Q: The target is competence protein ComEA, with this sequence: MQNLYLSSLIFAFLTSFSIATTAAPSIKPEPPTPISTQMTKTEQSSKVNLNAADAETLRRDLFGIGASKAKAIIAYRESNGPFTAVDELLEVKGIGKALLEKNRDRLVIN

The starting minibinder is: SDHIRETLEEIIRILKASIERIEERIKDLEKWLEENKHLGPYNPDIIMTKRIIDILLIINGQNEDALAEAEKLLAAQ

Structure prediction before any mutation:
């Protein structure tokens, strides 16, 4: 089984395309406005809340999850209600055992 | 619309096909792992197969991101 699929892997990699984005966001200095003082420490632990995270967070912080699978997770959650267990990810299209096991330690529910 | 739009549509078609092909390959490798789990977790073929699956998962995530960017650019045409 060694390397029989390597040529397909290289070919798929060569079809990957990185599109340069023009990064010129407006940077406006904001004067301090003390409406409320809030110190939040979230997502520093690399744990992702499966029931609260948006598609961008899922895509960015999970192993092997791209835009399509991230959207599929959100669609599942919106259609079927909150996840009750991490193992429920297997019900999402395109997510198999390998992907679940790679991400198990990165996920929390609530 | 011009040749840029046609090029983006072709790139999108290629990325979708690549994503599907890679997902099929992962399923084949997962089937092999299930059929050969009796070899144990330290068997070299088991270890190599798991590594190949990991590489394919990473590549496919990148392909999905590239697909999303191509679709965004096409919508702007």
């Amino acid at each position: 089984m060694q390397n029989l699929y390597l040529s397909s892997l290289i070919f798929a990699f060569l079809t990957s395309f990185s599109i340069a984005t023009t990064a010129a966001p407006s940077i406006k200095p904001e004067p301090p406005t003390p409406i409320s003082t809030q110190m939040t420490k979230t997502e520093q632990s690399s744990k992702v809340n499966l029931n609260a995270a948006d598609a961008e967070t899922l895509r960015r912080d999970l192993f092997g999850i791209g835009a399509s699978k991230a959207k599929a997770i959100i669609a599942y959650r919106e259609s079927n209600g909150p996840f009750t267990a991490v193992d429920e990810l297997l019900e999402v299209k395109g997510i198999g055992k390998a992907l679940l096991e790679k991400n198990r330690d990165r996920l929390v529910i609530n | 619309s011009d040749h840029i739009r046609e090029t983006l549509e072709e790139i999108i078609r290629i990325l979708k096909a690549s994503i599907e092909r890679i997902e099929e390959r992962i399923k084949d490798l997962e089937k092999w792992l299930e059929e050969n789990k009796h070899l144990g977790p330290y068997n070299p073929d088991i270890i190599m197969t798991k590594r190949i699956i990991d590489i394919l998962l990473i590549i496919n995530g990148q392909n999905e991101d590239a697909l999303a960017e191509a679709e965004k650019l096409l919508a702007a045409q």

A: All the structures and effects here are computed predictions, with no binding measurements behind them.

Q: The first round changes D to N at position 54 and L to P at position 67, both in the binder's second helix. What happens?

A: D54 packs against the target's K102 and forms a salt bridge with it, while L67 grazes target S68. The pair is predicted to impair binding and is dropped. No reliable pose emerges. Asparagine removes the charge and proline tends to break helices, so either could be responsible.

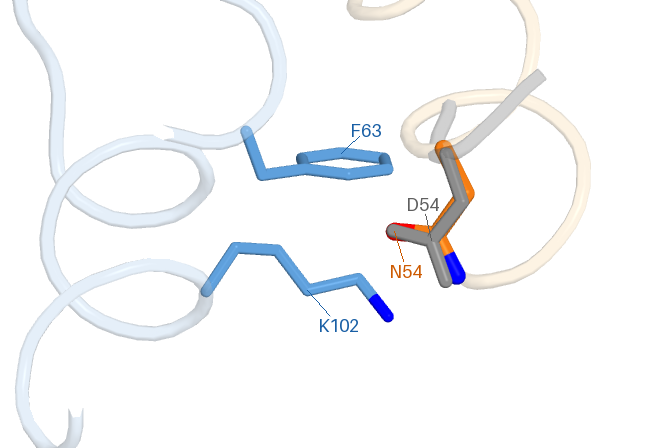
D to N at position 54 beside target F63 and K102, with the old side chain gray, the new one orange and target residues blue. Throughout, dashed lines are the polar contacts of just the one model drawn; the discussion ignores those that don't recur across predictions.

Q: What about S to A at position 18 with L to M at position 57?

A: S18, in the first helix, has no stable target contact. L57, in the second, rests on target F63, A98 and L99. This is a predicted gain, and the variant becomes the parent sequence. The pose shifts, and M57 keeps those partners while reaching target K102; A18 still has none. Flexible methionine may fit this hydrophobic patch better, though alanine could also help by favoring the helix.

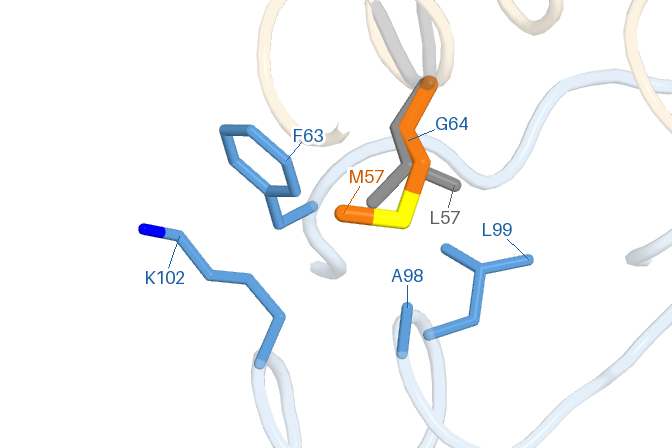
L to M at position 57 among target F63, G64, A98, L99 and K102, with the old binder overlaid on the new pose.

Q: And E to I at position 64 with L to F at position 73?

A: Both are in the second helix. E64 lies against target G66, S68 and K69, hydrogen bonds to their backbone and makes a salt bridge with K69. L73 has no regular partner. The predicted loss is large, leaving no dependable pose. Isoleucine cannot make those polar interactions, which makes it the likelier cause.

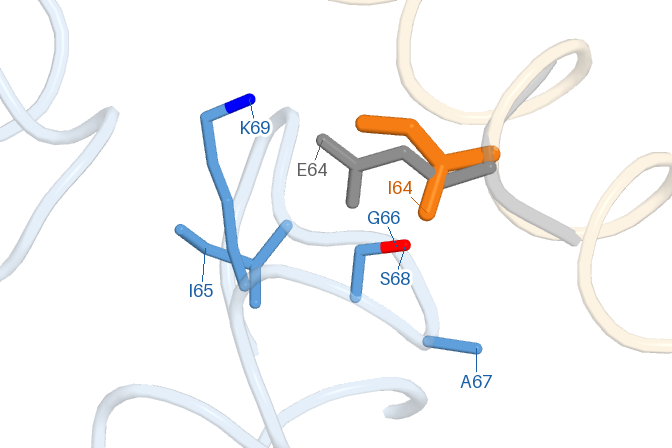
E to I at position 64, overlaid on the parent pose, near target I65, G66, A67, S68 and K69.

Q: How does I to Y at position 26 fare alongside N to I at position 63?

A: The binder's I26, in the first helix, makes no lasting contact, and its N63, in the second, only brushes target S16. Together the mutations are predicted to impair binding severely, and the binder's placement becomes uncertain. Those sparse contacts don't explain why.

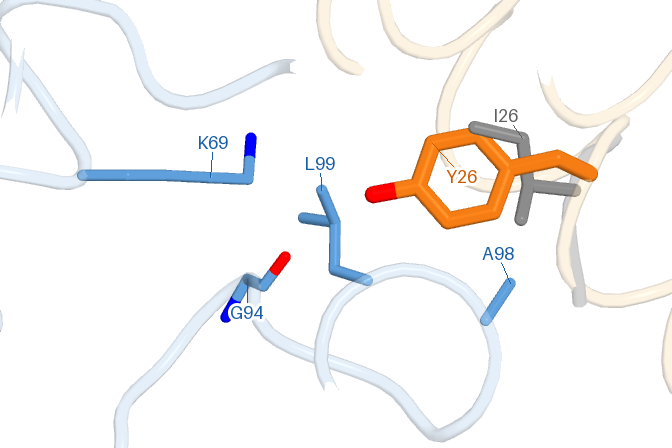
I to Y at position 26, overlaid on the parent pose, near target K69, G94, A98 and L99.

Q: The next round has A to E at position 18 and Q to E at position 62. What follows?

A: Neither A18 nor the second helix's Q62 consistently touches the target. Predicted binding is about the same, so the parent sequence stays. The pose moves, but neither glutamate finds a partner, which may be why the added charge is tolerated.

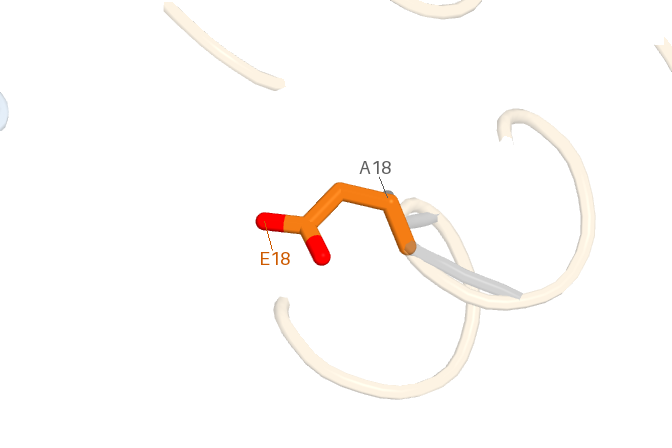
A to E at position 18, with the old binder overlaid on the new pose and no target residue close enough to draw.

Q: What does I to M at position 14 do?

A: I14, in the first helix, lightly touches target F13. There is essentially no predicted change, and the mutation is not kept. In the shifted pose M14 has no steady partner, suggesting that the original contact matters little.

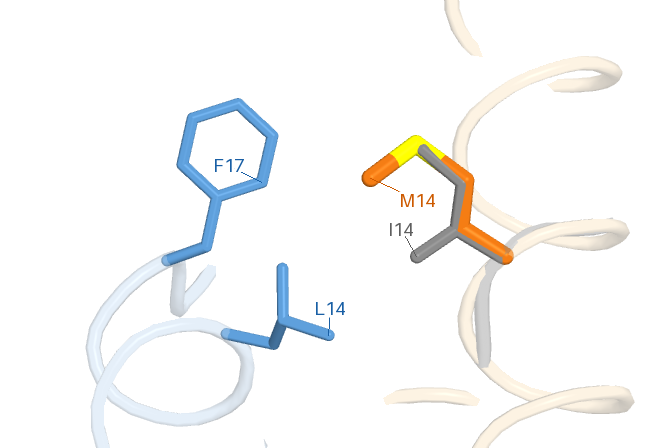
I to M at position 14 near target L14 and F17, with the old binder overlaid on the new pose.

Q: What about D to P at position 54 with A to K at position 68?

A: In the parent sequence, D54 lies against target F63 and K102 and pairs with the lysine's charge. The binder's A68, further along the second helix, grazes target A67. A large predicted loss follows, without a trustworthy pose. Proline removes the salt bridge and probably distorts the helix, although the new lysine may contribute.

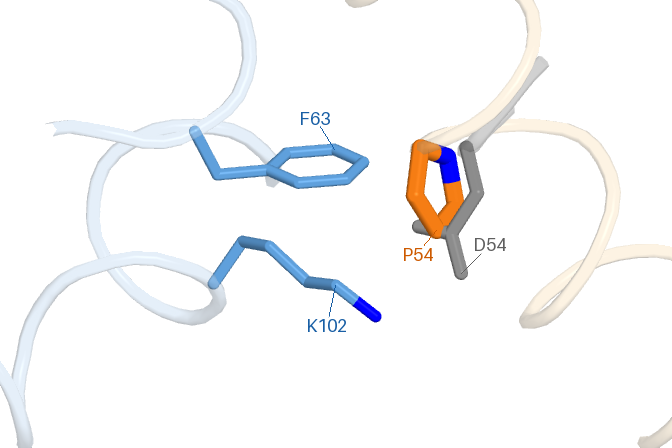
D to P at position 54, overlaid on the parent pose, beside target F63 and K102.

Q: And N to D at position 63 with E to Q at position 64?

A: The binder's N63 skims target S16, while its E64 engages the backbone of target G66, S68 and K69, plus that lysine's charge. The pair is predicted to impair binding greatly, and no clear pose remains. Glutamine is similar in shape to glutamate, so the negative charge may be what matters at position 64, but the neighboring mutation prevents a firm conclusion.

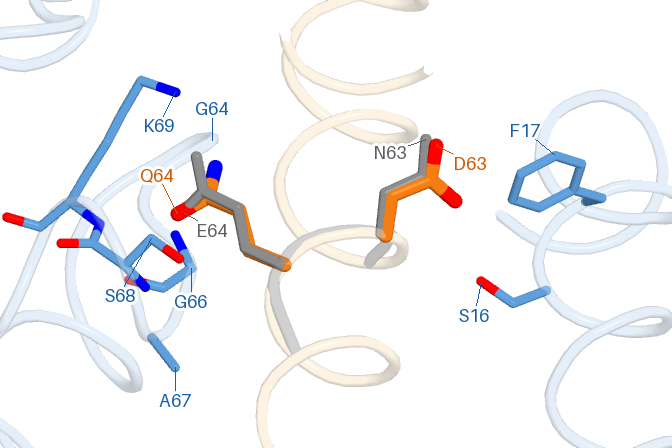
E to Q at position 64 and N to D at position 63, overlaid on the parent pose, near target S16, F17, G64, G66, A67, S68 and K69.

Q: What comes of E to T at position 30?

A: E30, in the first helix, sits against target A98 and hydrogen bonds to the backbone of K97 and A98. Predicted binding holds level, and the parent sequence is retained. The pose shifts and T30 only grazes A98, so those hydrogen bonds appear dispensable.

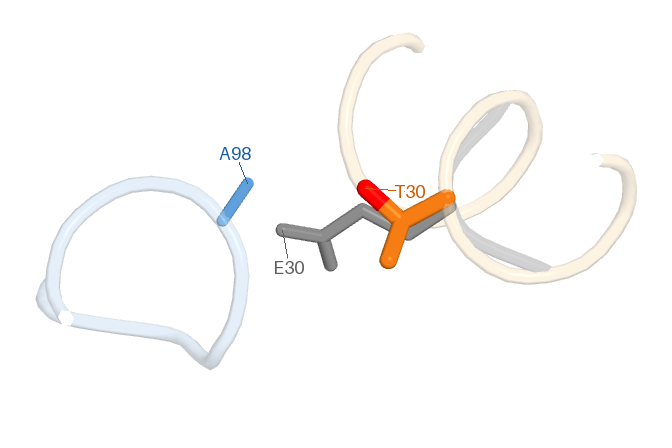
E to T at position 30 beside target A98, with the old binder overlaid on the new pose.

Q: This round changes I to A at position 4 and E to N at position 23. How does it go?

A: Both lie in the first helix, where I4 brushes target Q2 and E23 forms a salt bridge with target K69. The result is a large predicted loss, with no reliable placement. Losing the charge pair seems the stronger explanation, though it is not isolated.

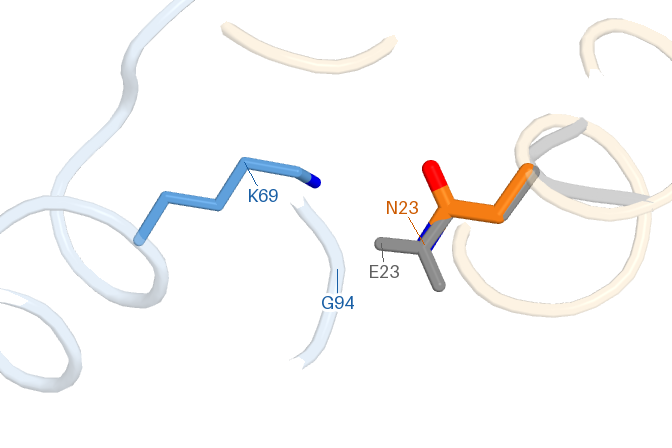
E to N at position 23, overlaid on the parent pose, near target K69 and G94.

Q: What about E to W at position 23 with I to L at position 58?

A: E23 pairs with target K69, and I58, in the second helix, leans on target F63. These mutations are predicted to impair binding sharply, leaving the pose unresolved. Tryptophan also forfeits the salt bridge, consistent with a need for an acid here, but altered packing at position 58 could share the blame.

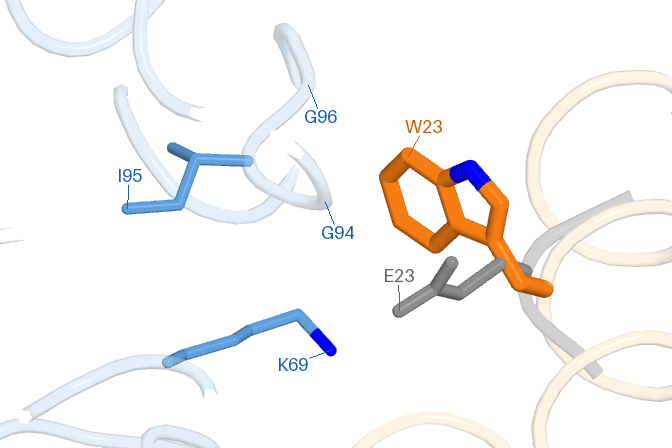
E to W at position 23, overlaid on the parent pose, near target K69, G94, I95 and G96.

Q: And A to R at position 18 with A to F at position 68?

A: The binder's A18 has no persistent contact, and its A68 just reaches target A67. The predicted loss is again large, with no credible pose. Both rounds that enlarge position 68 fare badly, hinting at limited room, but each includes another mutation.

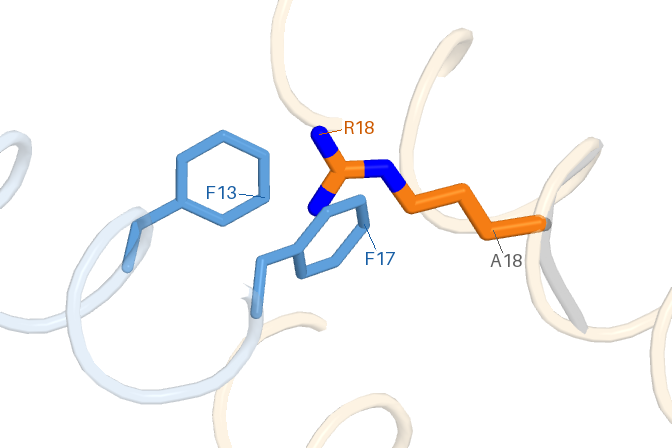
A to R at position 18, overlaid on the parent pose, near target F13 and F17.

Q: How about M to E at position 57 with L to Y at position 67?

A: M57 nestles against target F63, A98, L99 and K102, while L67 skims target S68. This is a predicted loss, so neither mutation is kept. The binder shifts, E57 retains only L99, and Y67 has no stable contact. A charged side chain probably suits this largely hydrophobic patch poorly, though tyrosine may play a part.

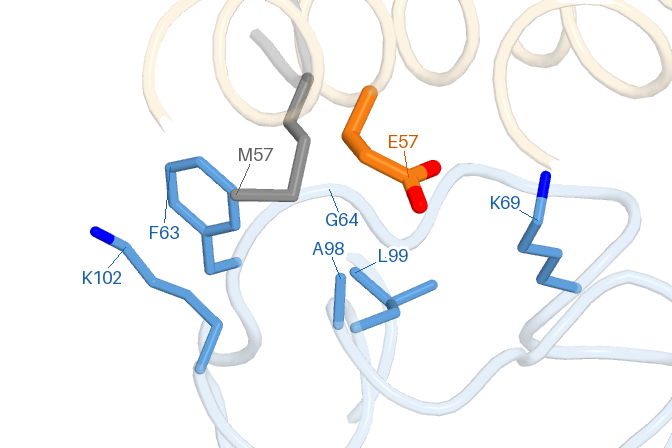
M to E at position 57 among target F63, G64, K69, A98, L99 and K102.

Q: What happens with G to A at position 61?

A: G61, in the second helix, makes faint contact with the target's loop residues G64 and G66. The mutation is predicted to improve binding greatly and joins the parent sequence. The pose adjusts, with A61 settling against target G64. Its methyl group plausibly fills a small gap beside the loop, and alanine also favors a helix more than glycine does.

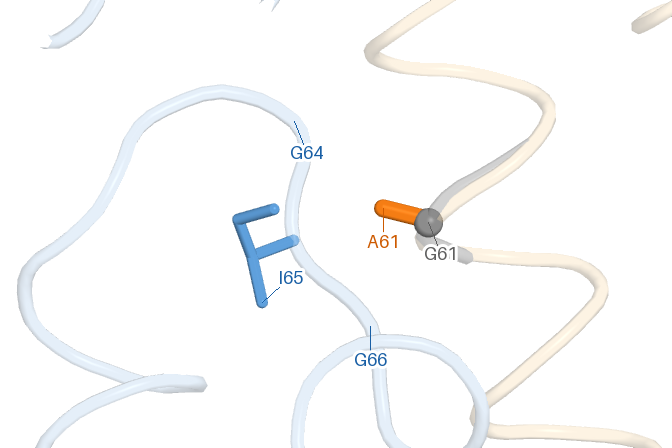
G to A at position 61 beside target G64, I65 and G66, with the old binder overlaid on the new pose.

Q: And E to L at position 34 with A to S at position 61?

A: E34, in the first helix, has no steady partner here, and A61 rests on target G64. The pair brings a predicted loss and is discarded. L34 gains no contact, S61 touches target G64 and I65, and the binder's E64 stops packing against target K69. Serine's hydroxyl may disturb the close fit, although an effect of leucine cannot be excluded.

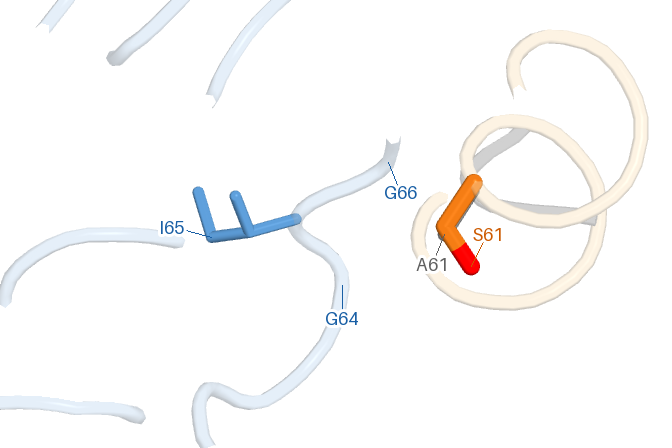
A to S at position 61 beside target G64, I65 and G66.

Q: What does E to D at position 30 change?

A: E30 now contacts target A98 and hydrogen bonds to its backbone. Predicted binding is much the same, so glutamate stays. In a shifted pose, the shorter D30 keeps the packing without the hydrogen bond, again suggesting that the bond is optional.

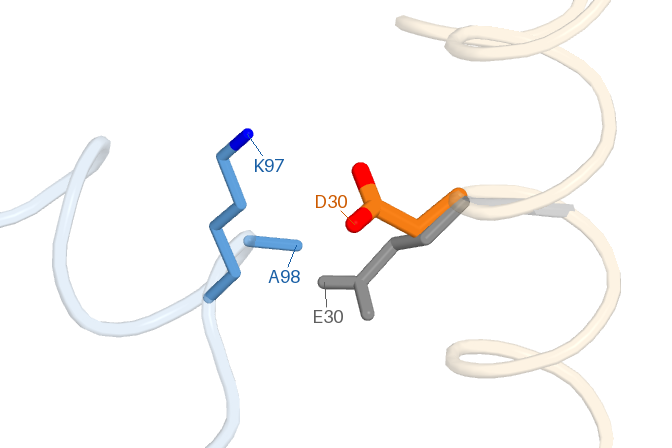
E to D at position 30 near target K97 and A98, with the old binder overlaid on the new pose.

Q: What about T to I at position 7?

A: T7, early in the first helix, has no regular target contact. The prediction is neutral, and the parent sequence stands. The pose moves, but I7 finds no partner either, so it probably lies outside the interface.

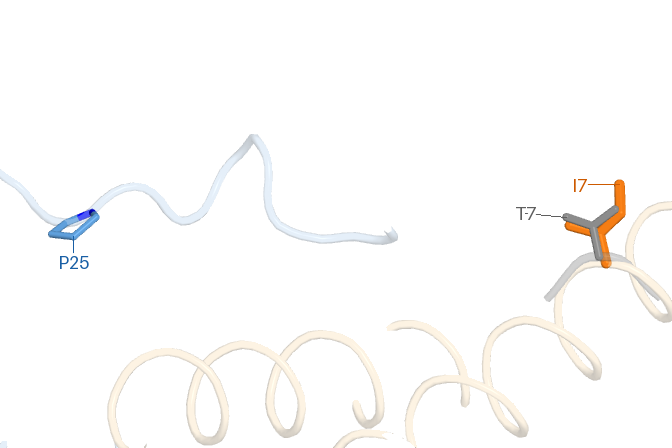
T to I at position 7 near target P25.

Q: How do L to V at position 29 and I to A at position 52 fare?

A: L29, in the first helix, presses on target L4, and I52, in the second, brushes target S8. Neither a gain nor a loss is predicted, and both mutations are left behind. After a shift in pose, V29 grazes target S8 and A52 meets target Y5. These contacts near the target's N terminus seem interchangeable.

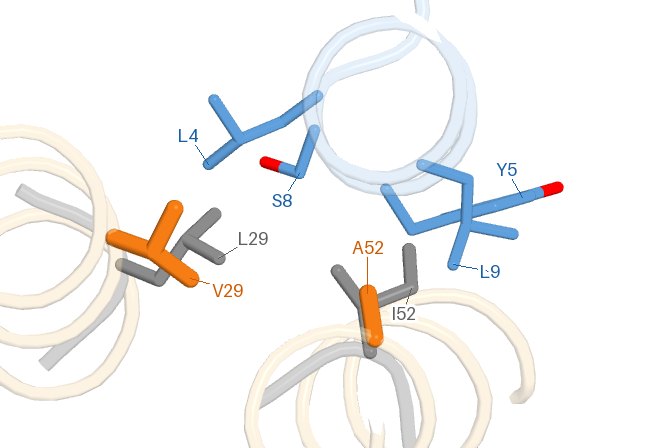
I to A at position 52 and L to V at position 29 near target L4, Y5, S8 and L9.

Q: And I to L at position 53 with I to F at position 58?

A: In the second helix, I53 scarcely reaches target A98, while I58 lies on target F63. The pair is predicted to improve binding and is carried forward. As the pose shifts, L53 packs against A98, F58 stays on F63, and the binder's E30 gains contact with target G96. A better fit for leucine, aromatic packing between the phenylalanines, or both could explain the gain.

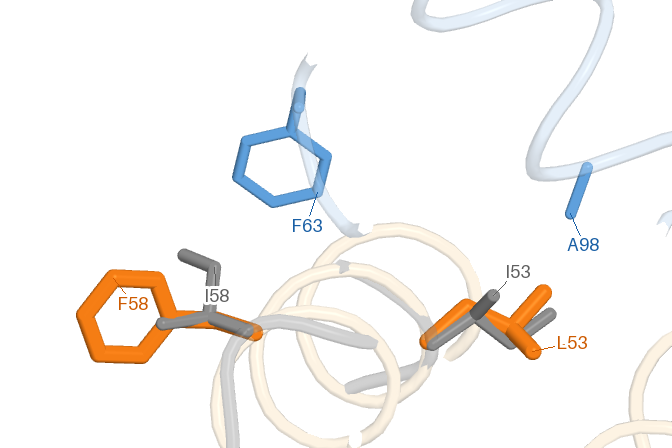
I to F at position 58 and I to L at position 53 beside target F63 and A98, with the old binder overlaid on the new pose.

Q: Which design comes out best overall?

A: The one carrying A18, L53, M57, F58 and A61, which has a confidently modelled interface and a large predicted gain over the start. Its sequence is: SDHIRETLEEIIRILKAAIERIEERIKDLEKWLEENKHLGPYNPDIIMTKRILDILMFINAQNEDALAEAEKLLAAQ

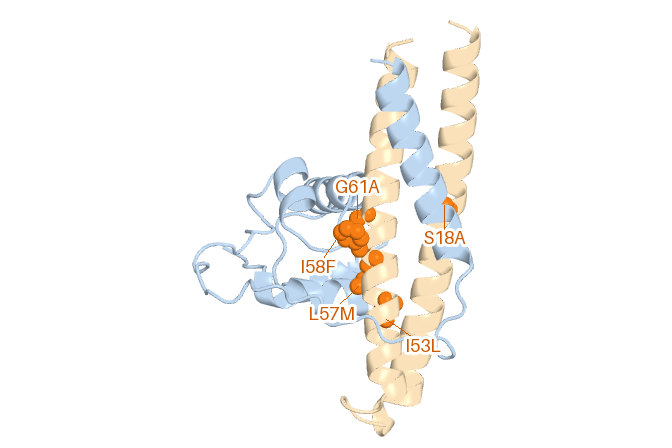
The whole final complex, with the target pale blue, the binder pale orange and side chains that differ from the start as orange spheres.

Q: What does this target want from a binder?

A: The predictions favor hydrophobic side chains at binder positions 53, 57 and 58, here leucine, methionine and phenylalanine, covering target F63, A98 and L99. They also favor alanine at position 61 against target G64, the only gain traced to a single mutation.

Around that core, they favor acids facing the target's basic residues: binder E23 and E64 at K69, and binder D54 at K102, with E64 also hydrogen bonding to the target's backbone. In the final model, binder D65 and E34 pair with target R59 and K97 respectively, though no round isolates their value. Binder positions 7, 14 and 30 look tolerant.

Judging from paired mutations, the changes to avoid are removing the charge at positions 23, 54 or 64, putting proline in the second helix, adding charge at 57 or polarity at 61, and adding bulk at 68.